# Substitutions in a minibinder against haloacid dehalogenase-like hydrolase domain-containing protein 3

The target is haloacid dehalogenase-like hydrolase domain-containing protein 3 from Panicoideae.

Target sequence: MGAGAREYYDYRRAIYGDITHKAILVDAAGTLLAPTEPMAQVYRTIGQKYGVDYSEDEILMRYRRAYAQPWGKSRLRYVNDGRPFWQYIVSSSTGCSDLQYFEELYQYYTTEKAWHLCDPDAGRVFQALRRAGVKTAVVSNFDTRLRPLLQALKCDHWFDAVAISAEVGFHFKTMQT

Starting binder: MEVRILPNGLAVISLKGEDGSAIAVIEGRSFAEGISPEDREELREAMERARDDPDKIVELARVAARIKLRNYRRRQ

A model of the two together, with the target as the first chain:
């Protein structure tokens, strides 16, 4: 086994855990899921029919600036379905406040087209863990779209639990049963 | 509670019991480096409960989500 193969085994074990573990909790973004395309490319491509004419570099610069702004005490970013936060980000990044433009982007990022698994073997690994009785969970700083997204990606059944920052910062009554 | 940072930027946070049982939380490096002493202890306690009773994975996941939200708010 070469040096690269050992590093790959260590990476997989770190991500999916040892079969002897009682439970494994995995972060969603950057650990399980990654965007299929750069955000500025998507914003520009969809934005063309709405008159968005900023370059991808300009969109990315504006995106980072908007994302870095303080959000006050409400922390709108991780509240409910995230629409107020993402509406602000889209309009700030592109200069376009058209609601149809925003909705098209919002729905795109809820689909399996927008995301891919970081490890294509994840399904086999989670199935083996679950057959061995290992409890599994996924956690993320995310709005309420994470659950439908996992369903669209056909990986919601990999997890006994899903914990989302929007739900933790929200009223817990809706989480009974 | 043991933290191992991988070359790819992931952090494996693990807790091992005397009977050889183990539990792991896999996050980005910044989560492990940014966690306060209070949050670290809260996480350790939730991990211990889930290691001892795997059905408490839901509780552990909620604790981790709260910590992630607190870390985000500190950066603002």

All structures and changes in binding described here come from computation, not measurement.

## I26V/I57V

With I26V/I57V, predicted binding is far weaker than for the starting binder, which remains the parent, the best design so far. The parent's Ile26, in its third strand, rests on target Ile15 and makes backbone hydrogen bonds with target Leu25 and Asp27. Its Ile57, in the third helix, lies against target Ala23, Lys135 and Ala137. The variant has no reliable pose. Shorter valines may leave these sites underfilled, though either substitution could be responsible.

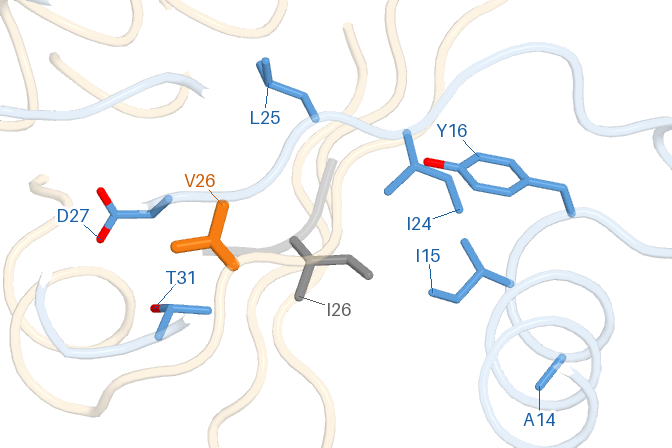
I26V beside target Ile15, Leu25 and Asp27, with the old side chain gray, the new one orange and target residues blue. The close-ups each come from a single predicted structure, whose polar contacts are dashed; the description keeps to bonds found in a majority of the models.

## E27D

E27D makes the modelled interaction much weaker, and the parent stands. Binder Glu27, in the third strand, lies against the like-charged target Asp27, and the variant cannot be placed with confidence. A shorter side chain may have less freedom to turn its charge away.

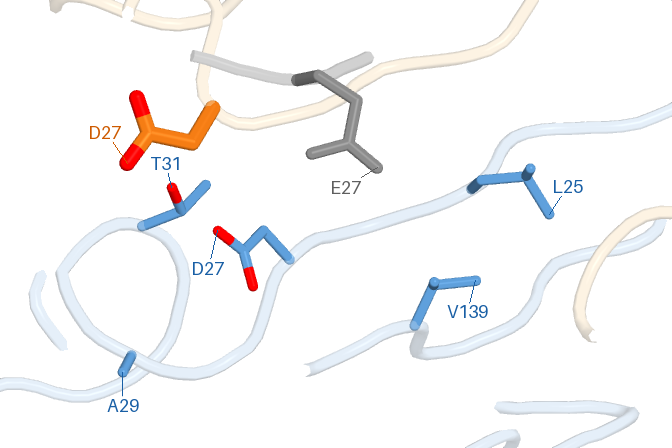
E27D near target Leu25, Asp27 and Thr31.

## A24S

Predicted affinity is higher with A24S, which becomes the parent. Binder Ala24 pairs its backbone with target Ala23 and Leu25. Serine preserves this strand pairing and adds a hydrogen bond to target His21, the likely source of the gain. Elsewhere, binder Leu69 leaves target Tyr78, and binder Arg73 is no longer close to the like charge of target Arg75.

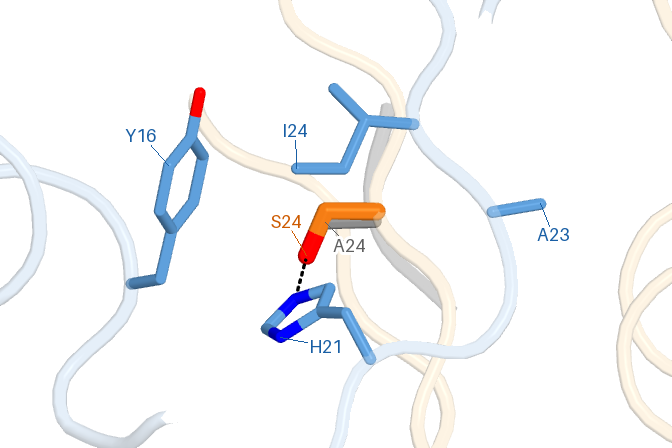
A24S with target Tyr16, His21, Ala23 and Ile24.

## A64L

The modelled interaction gets stronger with A64L, and the substitution is kept. In the binder's third helix, Ala64 touches target Leu25, whereas leucine also reaches Val139, probably filling spare hydrophobic space against the target's strands. Nearby contacts shift too: binder Ile23 meets target Leu25, and binder Ile26 trades target Ile15 for Tyr8.

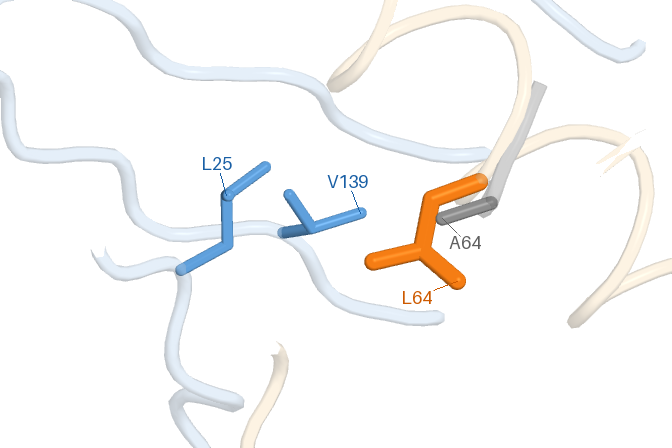
A64L with target Leu25 and Val139.

## Y72F

Y72F leaves predicted binding about the same and is not adopted. Tyr72, late in the binder's third helix, hydrogen-bonds to target Arg77 and lies against Tyr78. Phenylalanine has no hydroxyl for that bond, but its ring contacts both residues, which may compensate.

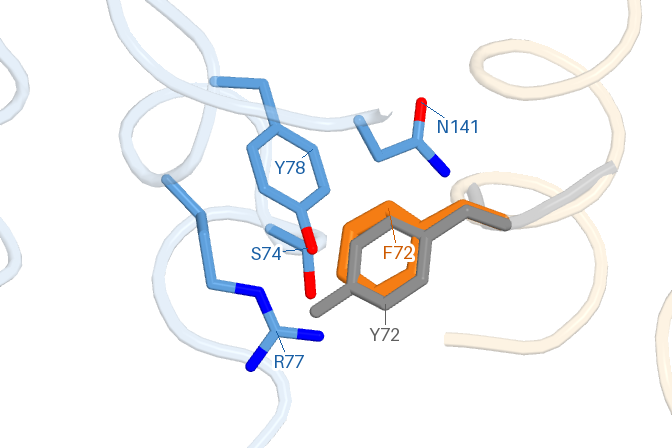
Y72F with target Arg77, Tyr78 and Asn141.

## L6Y/Y72D

The L6Y/Y72D variant is superior by the score and takes over as parent. In the binder's first strand, Leu6 touches target Tyr11, while the larger tyrosine lies on Ala14 and Ile15 of the same helix. Binder Asp72 gives up the ring contact with target Tyr78 and replaces the hydrogen bond to Arg77 with a salt bridge. Both changes are plausible gains, but their shares cannot be separated.

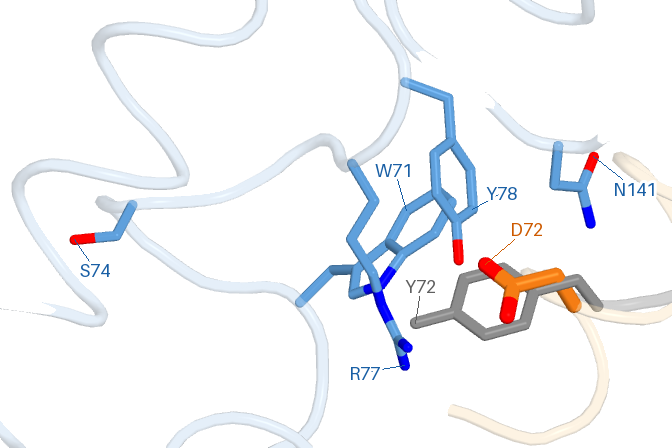
Y72D with target Arg77, Tyr78 and Asn141.

## D72N

D72N lowers predicted affinity, so aspartate stays. Asparagine is similar in size but neutral: it loses the salt bridge to target Arg77 and only grazes Tyr78 and Asn141. This suggests that a small side chain at binder position 72 needs its charge, having no ring to offer instead.

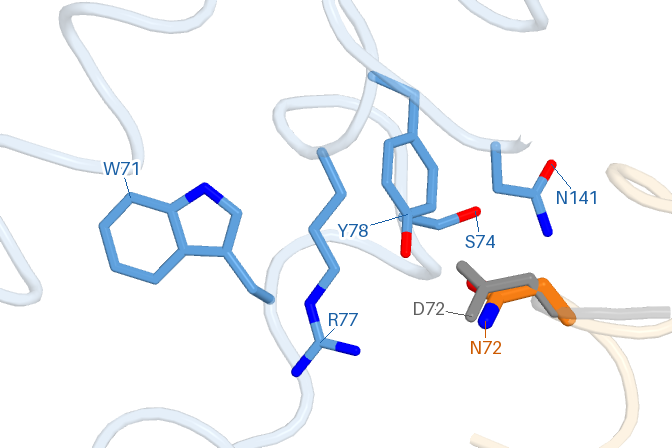
D72N near target Arg77, Tyr78 and Asn141.

## K68M/D72E

For K68M/D72E, predicted binding is much weaker, and neither substitution is kept. Lys68, in the binder's third helix, forms a salt bridge with target Asp27, lies along Val139 and Ser140, and has a backbone hydrogen bond with Asn141. Methionine cannot make that salt bridge, and glutamate lengthens the side chain that pairs with target Arg77. With no dependable pose, the cause remains open.

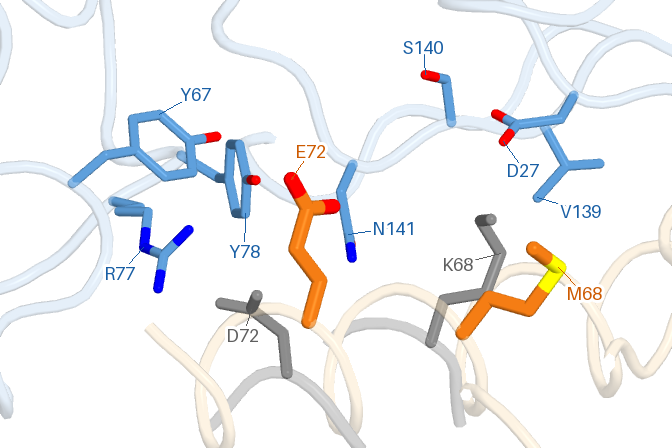
K68M/D72E laid onto the parent's pose, near target Asp27, Arg77, Val139 and Asn141.

## E27I/R73W

E27I/R73W is inferior by the score and is set aside. Binder Ile27 touches target Asp27 without the repulsion of like charges. In the third helix, Arg73 contacts target Leu76, whereas tryptophan lies on Arg75 and Phe172 and hydrogen-bonds to Ser74 and Arg75. These apparent gains come with losses: binder Ile23 leaves target Leu25, binder Ala65 leaves target Ala163, and binder Lys68 loses its hydrogen bond with target Asn141. The losses may dominate, but cannot be assigned to either substitution.

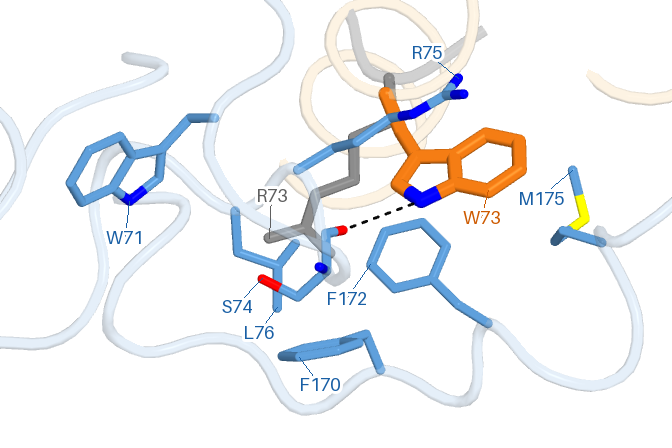
R73W with target Ser74, Arg75, Leu76 and Phe172.

## K68M

On its own, K68M makes the modelled interaction far weaker, and the parent is unchanged. No credible pose emerges, so the loss seen with K68M/D72E does not require the glutamate. In this parent, the salt bridge from binder Lys68 to target Asp27 may help hold the helix in place.

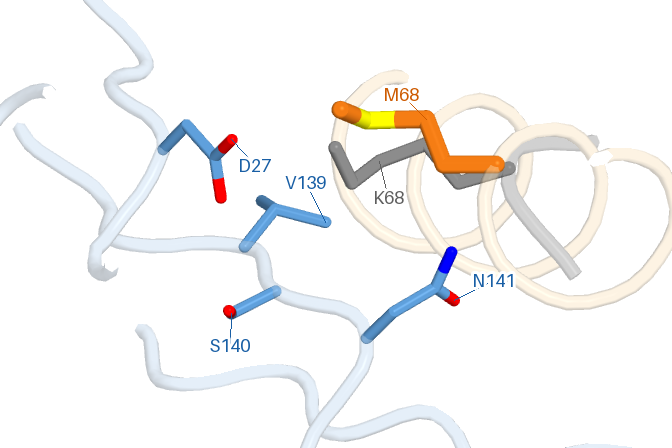
K68M laid onto the parent's pose, beside target Asp27, Val139, Ser140 and Asn141.

## L10Q

Predicted affinity is far lower with L10Q, so leucine is retained. Leu10, in the binder's second strand, sits against target Ile15 and Thr31. The variant has no trustworthy pose, but a polar amide is probably a poor replacement on this largely nonpolar patch.

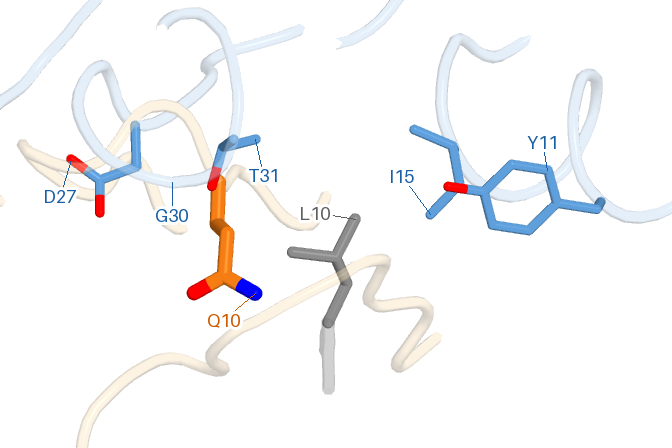
L10Q laid onto the parent's pose, near target Tyr11, Ile15 and Thr31.

## K68M/R73I

K68M/R73I gives stronger predicted binding and becomes the parent. Binder Met68 loses the bonds to target Asp27 and Asn141 but lies along Val139, Ser140 and Asn141. Binder Ile73 keeps the contact with target Leu76 and adds Arg75. Binder Leu10 and Ile26 also gain contacts, with target Tyr11 and Thr31 respectively.

Because K68M alone is strongly unfavorable, R73I makes the difference in the methionine background, perhaps by replacing a positive charge with nonpolar packing beside an arginine-bearing target loop. The Lys68 salt bridge is therefore dispensable in this setting. R73I is not tested alone, so whether methionine itself helps is unknown.

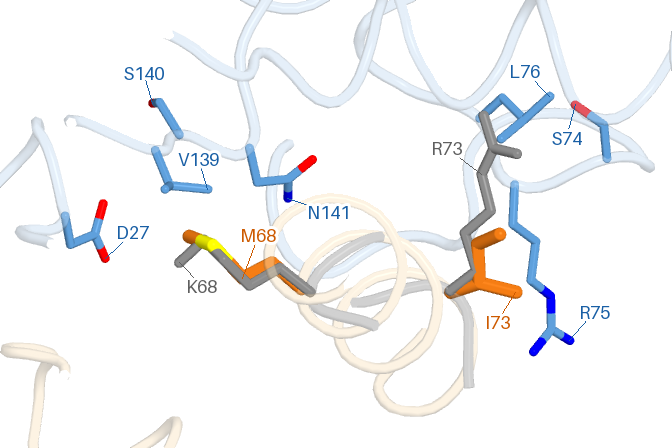
K68M/R73I with target Asp27, Arg75, Leu76, Val139 and Asn141.

## P54A

Predicted affinity is essentially unchanged by P54A, and proline stays. Pro54, in a binder loop, rests on target Lys22 and Lys135, which alanine hardly reaches. The salt bridge from binder Asp55 to target Lys135 also goes, while binder Arg70 gains a contact with target Phe172. These loop contacts seem to be minor or readily offset.

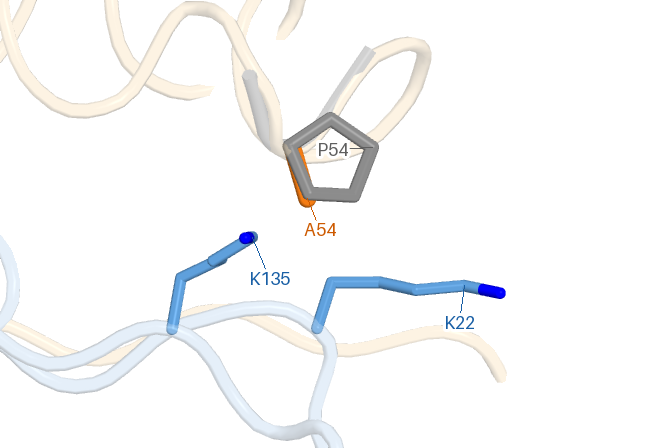
P54A with target Lys22 and Lys135.

## L60I

With L60I the modelled interaction gets much weaker, and the variant is dropped. Both side chains reach target Leu25 from the binder's third helix. Elsewhere, binder Ile23 loses target Leu25, binder Pro54 loses target Lys22, and binder Asp72 loses a hydrogen bond to target Asn141. Branching close to the backbone may disturb the helix, but the contacts do not clearly explain so large an effect.

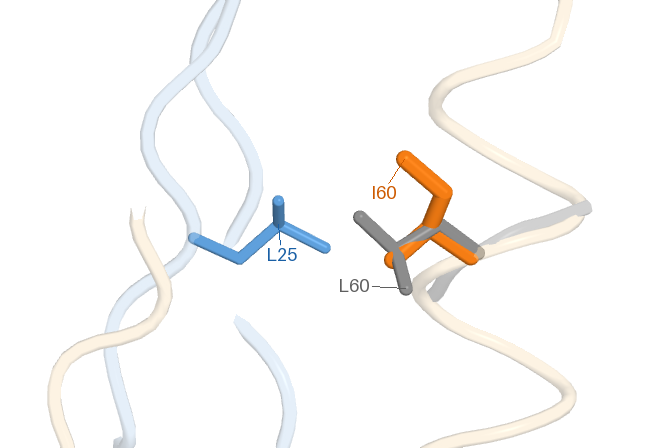
L60I against target Leu25.

## A65V/D72S

A65V/D72S is far inferior by the score, leaving the parent in place. Ala65, in the binder's third helix, fits against target Ala163, where valine may be too bulky. Serine removes the charge that pairs binder Asp72 with target Arg77. The variant lacks a convincing pose, and either change could account for it.

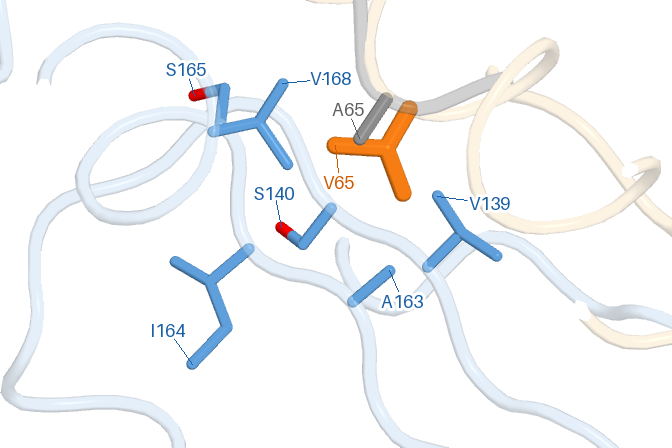
A65V laid onto the parent's pose, near target Val139, Ala163 and Val168.

## D55E/A61G

Predicted binding is far weaker for D55E/A61G, which is not carried forward. Asp55, in a binder loop, forms a salt bridge with target Lys135. Ala61, in the third helix, lightly touches a nonpolar target surface that includes Leu25, Ala137 and Val139. Glutamate keeps the charge but alters its reach, while glycine removes a methyl group and tends to destabilize helices. No reliable pose is available to distinguish these effects.

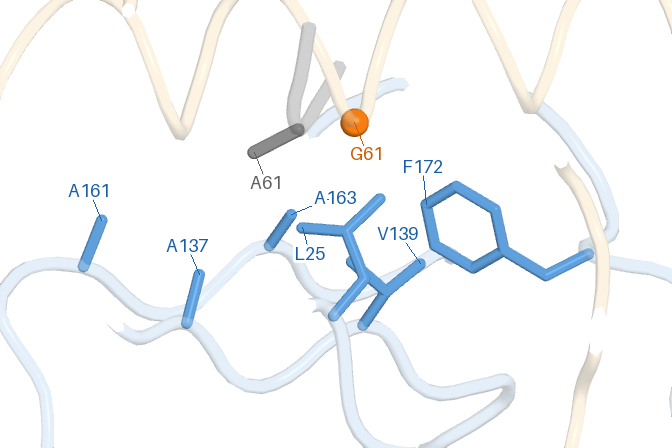
A61G near target Leu25, Ala137, Val139 and Ala163.

## V12F/Q76D

V12F/Q76D brings much lower predicted affinity, and the parent holds. Val12, in the binder's second strand, contacts target Ile15. The binder's terminal Gln76 lies against target Pro70, Arg75 and Arg77 and hydrogen-bonds to the backbone of Trp71 and Arg75. Phenylalanine may crowd its site, and aspartate is shorter than glutamine and lacks its side-chain hydrogen-bond donor. Both explanations are tentative, since the variant's placement is uncertain.

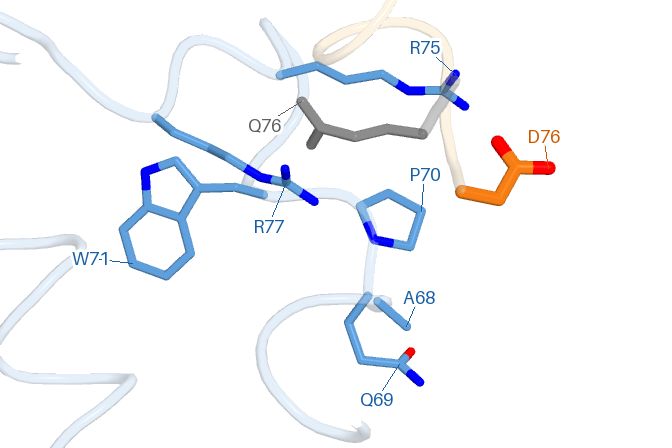
Q76D laid onto the parent's pose, near target Pro70, Trp71, Arg75 and Arg77.

## The best design and what the target favors

The best design carries L6Y/A24S/A64L/K68M/Y72D/R73I. Its interface is modelled with confidence, and its predicted binding is far stronger than that of the starting binder.

Final binder: MEVRIYPNGLAVISLKGEDGSAISVIEGRSFAEGISPEDREELREAMERARDDPDKIVELARVLARIMLRNDIRRQ

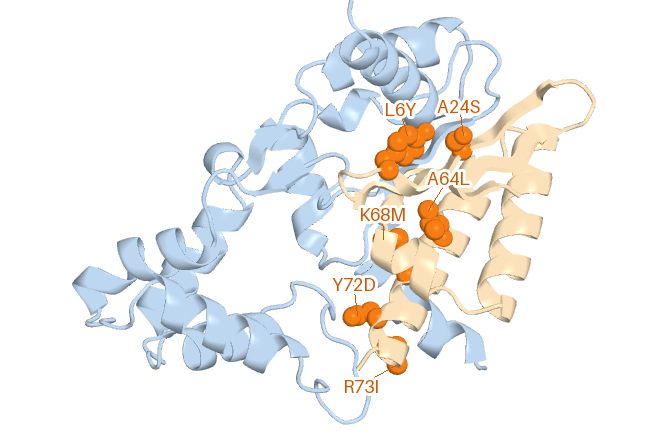
The final complex, with the target pale blue, the binder pale orange and side chains that differ from the start as orange spheres.

The predictions favor a binder whose third strand pairs with the target backbone from Lys22 to Asp27, with serine at binder position 24 reaching target His21. Beside this strand, binder Tyr6, Leu10, Val12 and Ile26 cover target Ile15. Hydrophobic side chains suit this patch, and glutamine at position 10 is strongly disfavored. At binder position 27, glutamate is preferred to aspartate.

Along the binder's third helix, the predictions favor closely fitted nonpolar side chains against the target's strands: leucine at 60, facing Leu25, and at 64, facing Val139. Isoleucine at 60 is best avoided. Binder Ile57, Ala61 and Ala65 are prudent to keep, although the evidence comes only from double substitutions.

Toward the binder's end, the favored arrangement is aspartate at 72, paired with target Arg77, and isoleucine at 73, against target Arg75 and Leu76. Neutralizing Asp72 to asparagine is disfavored, and methionine at 68 is favored only in combination with Ile73.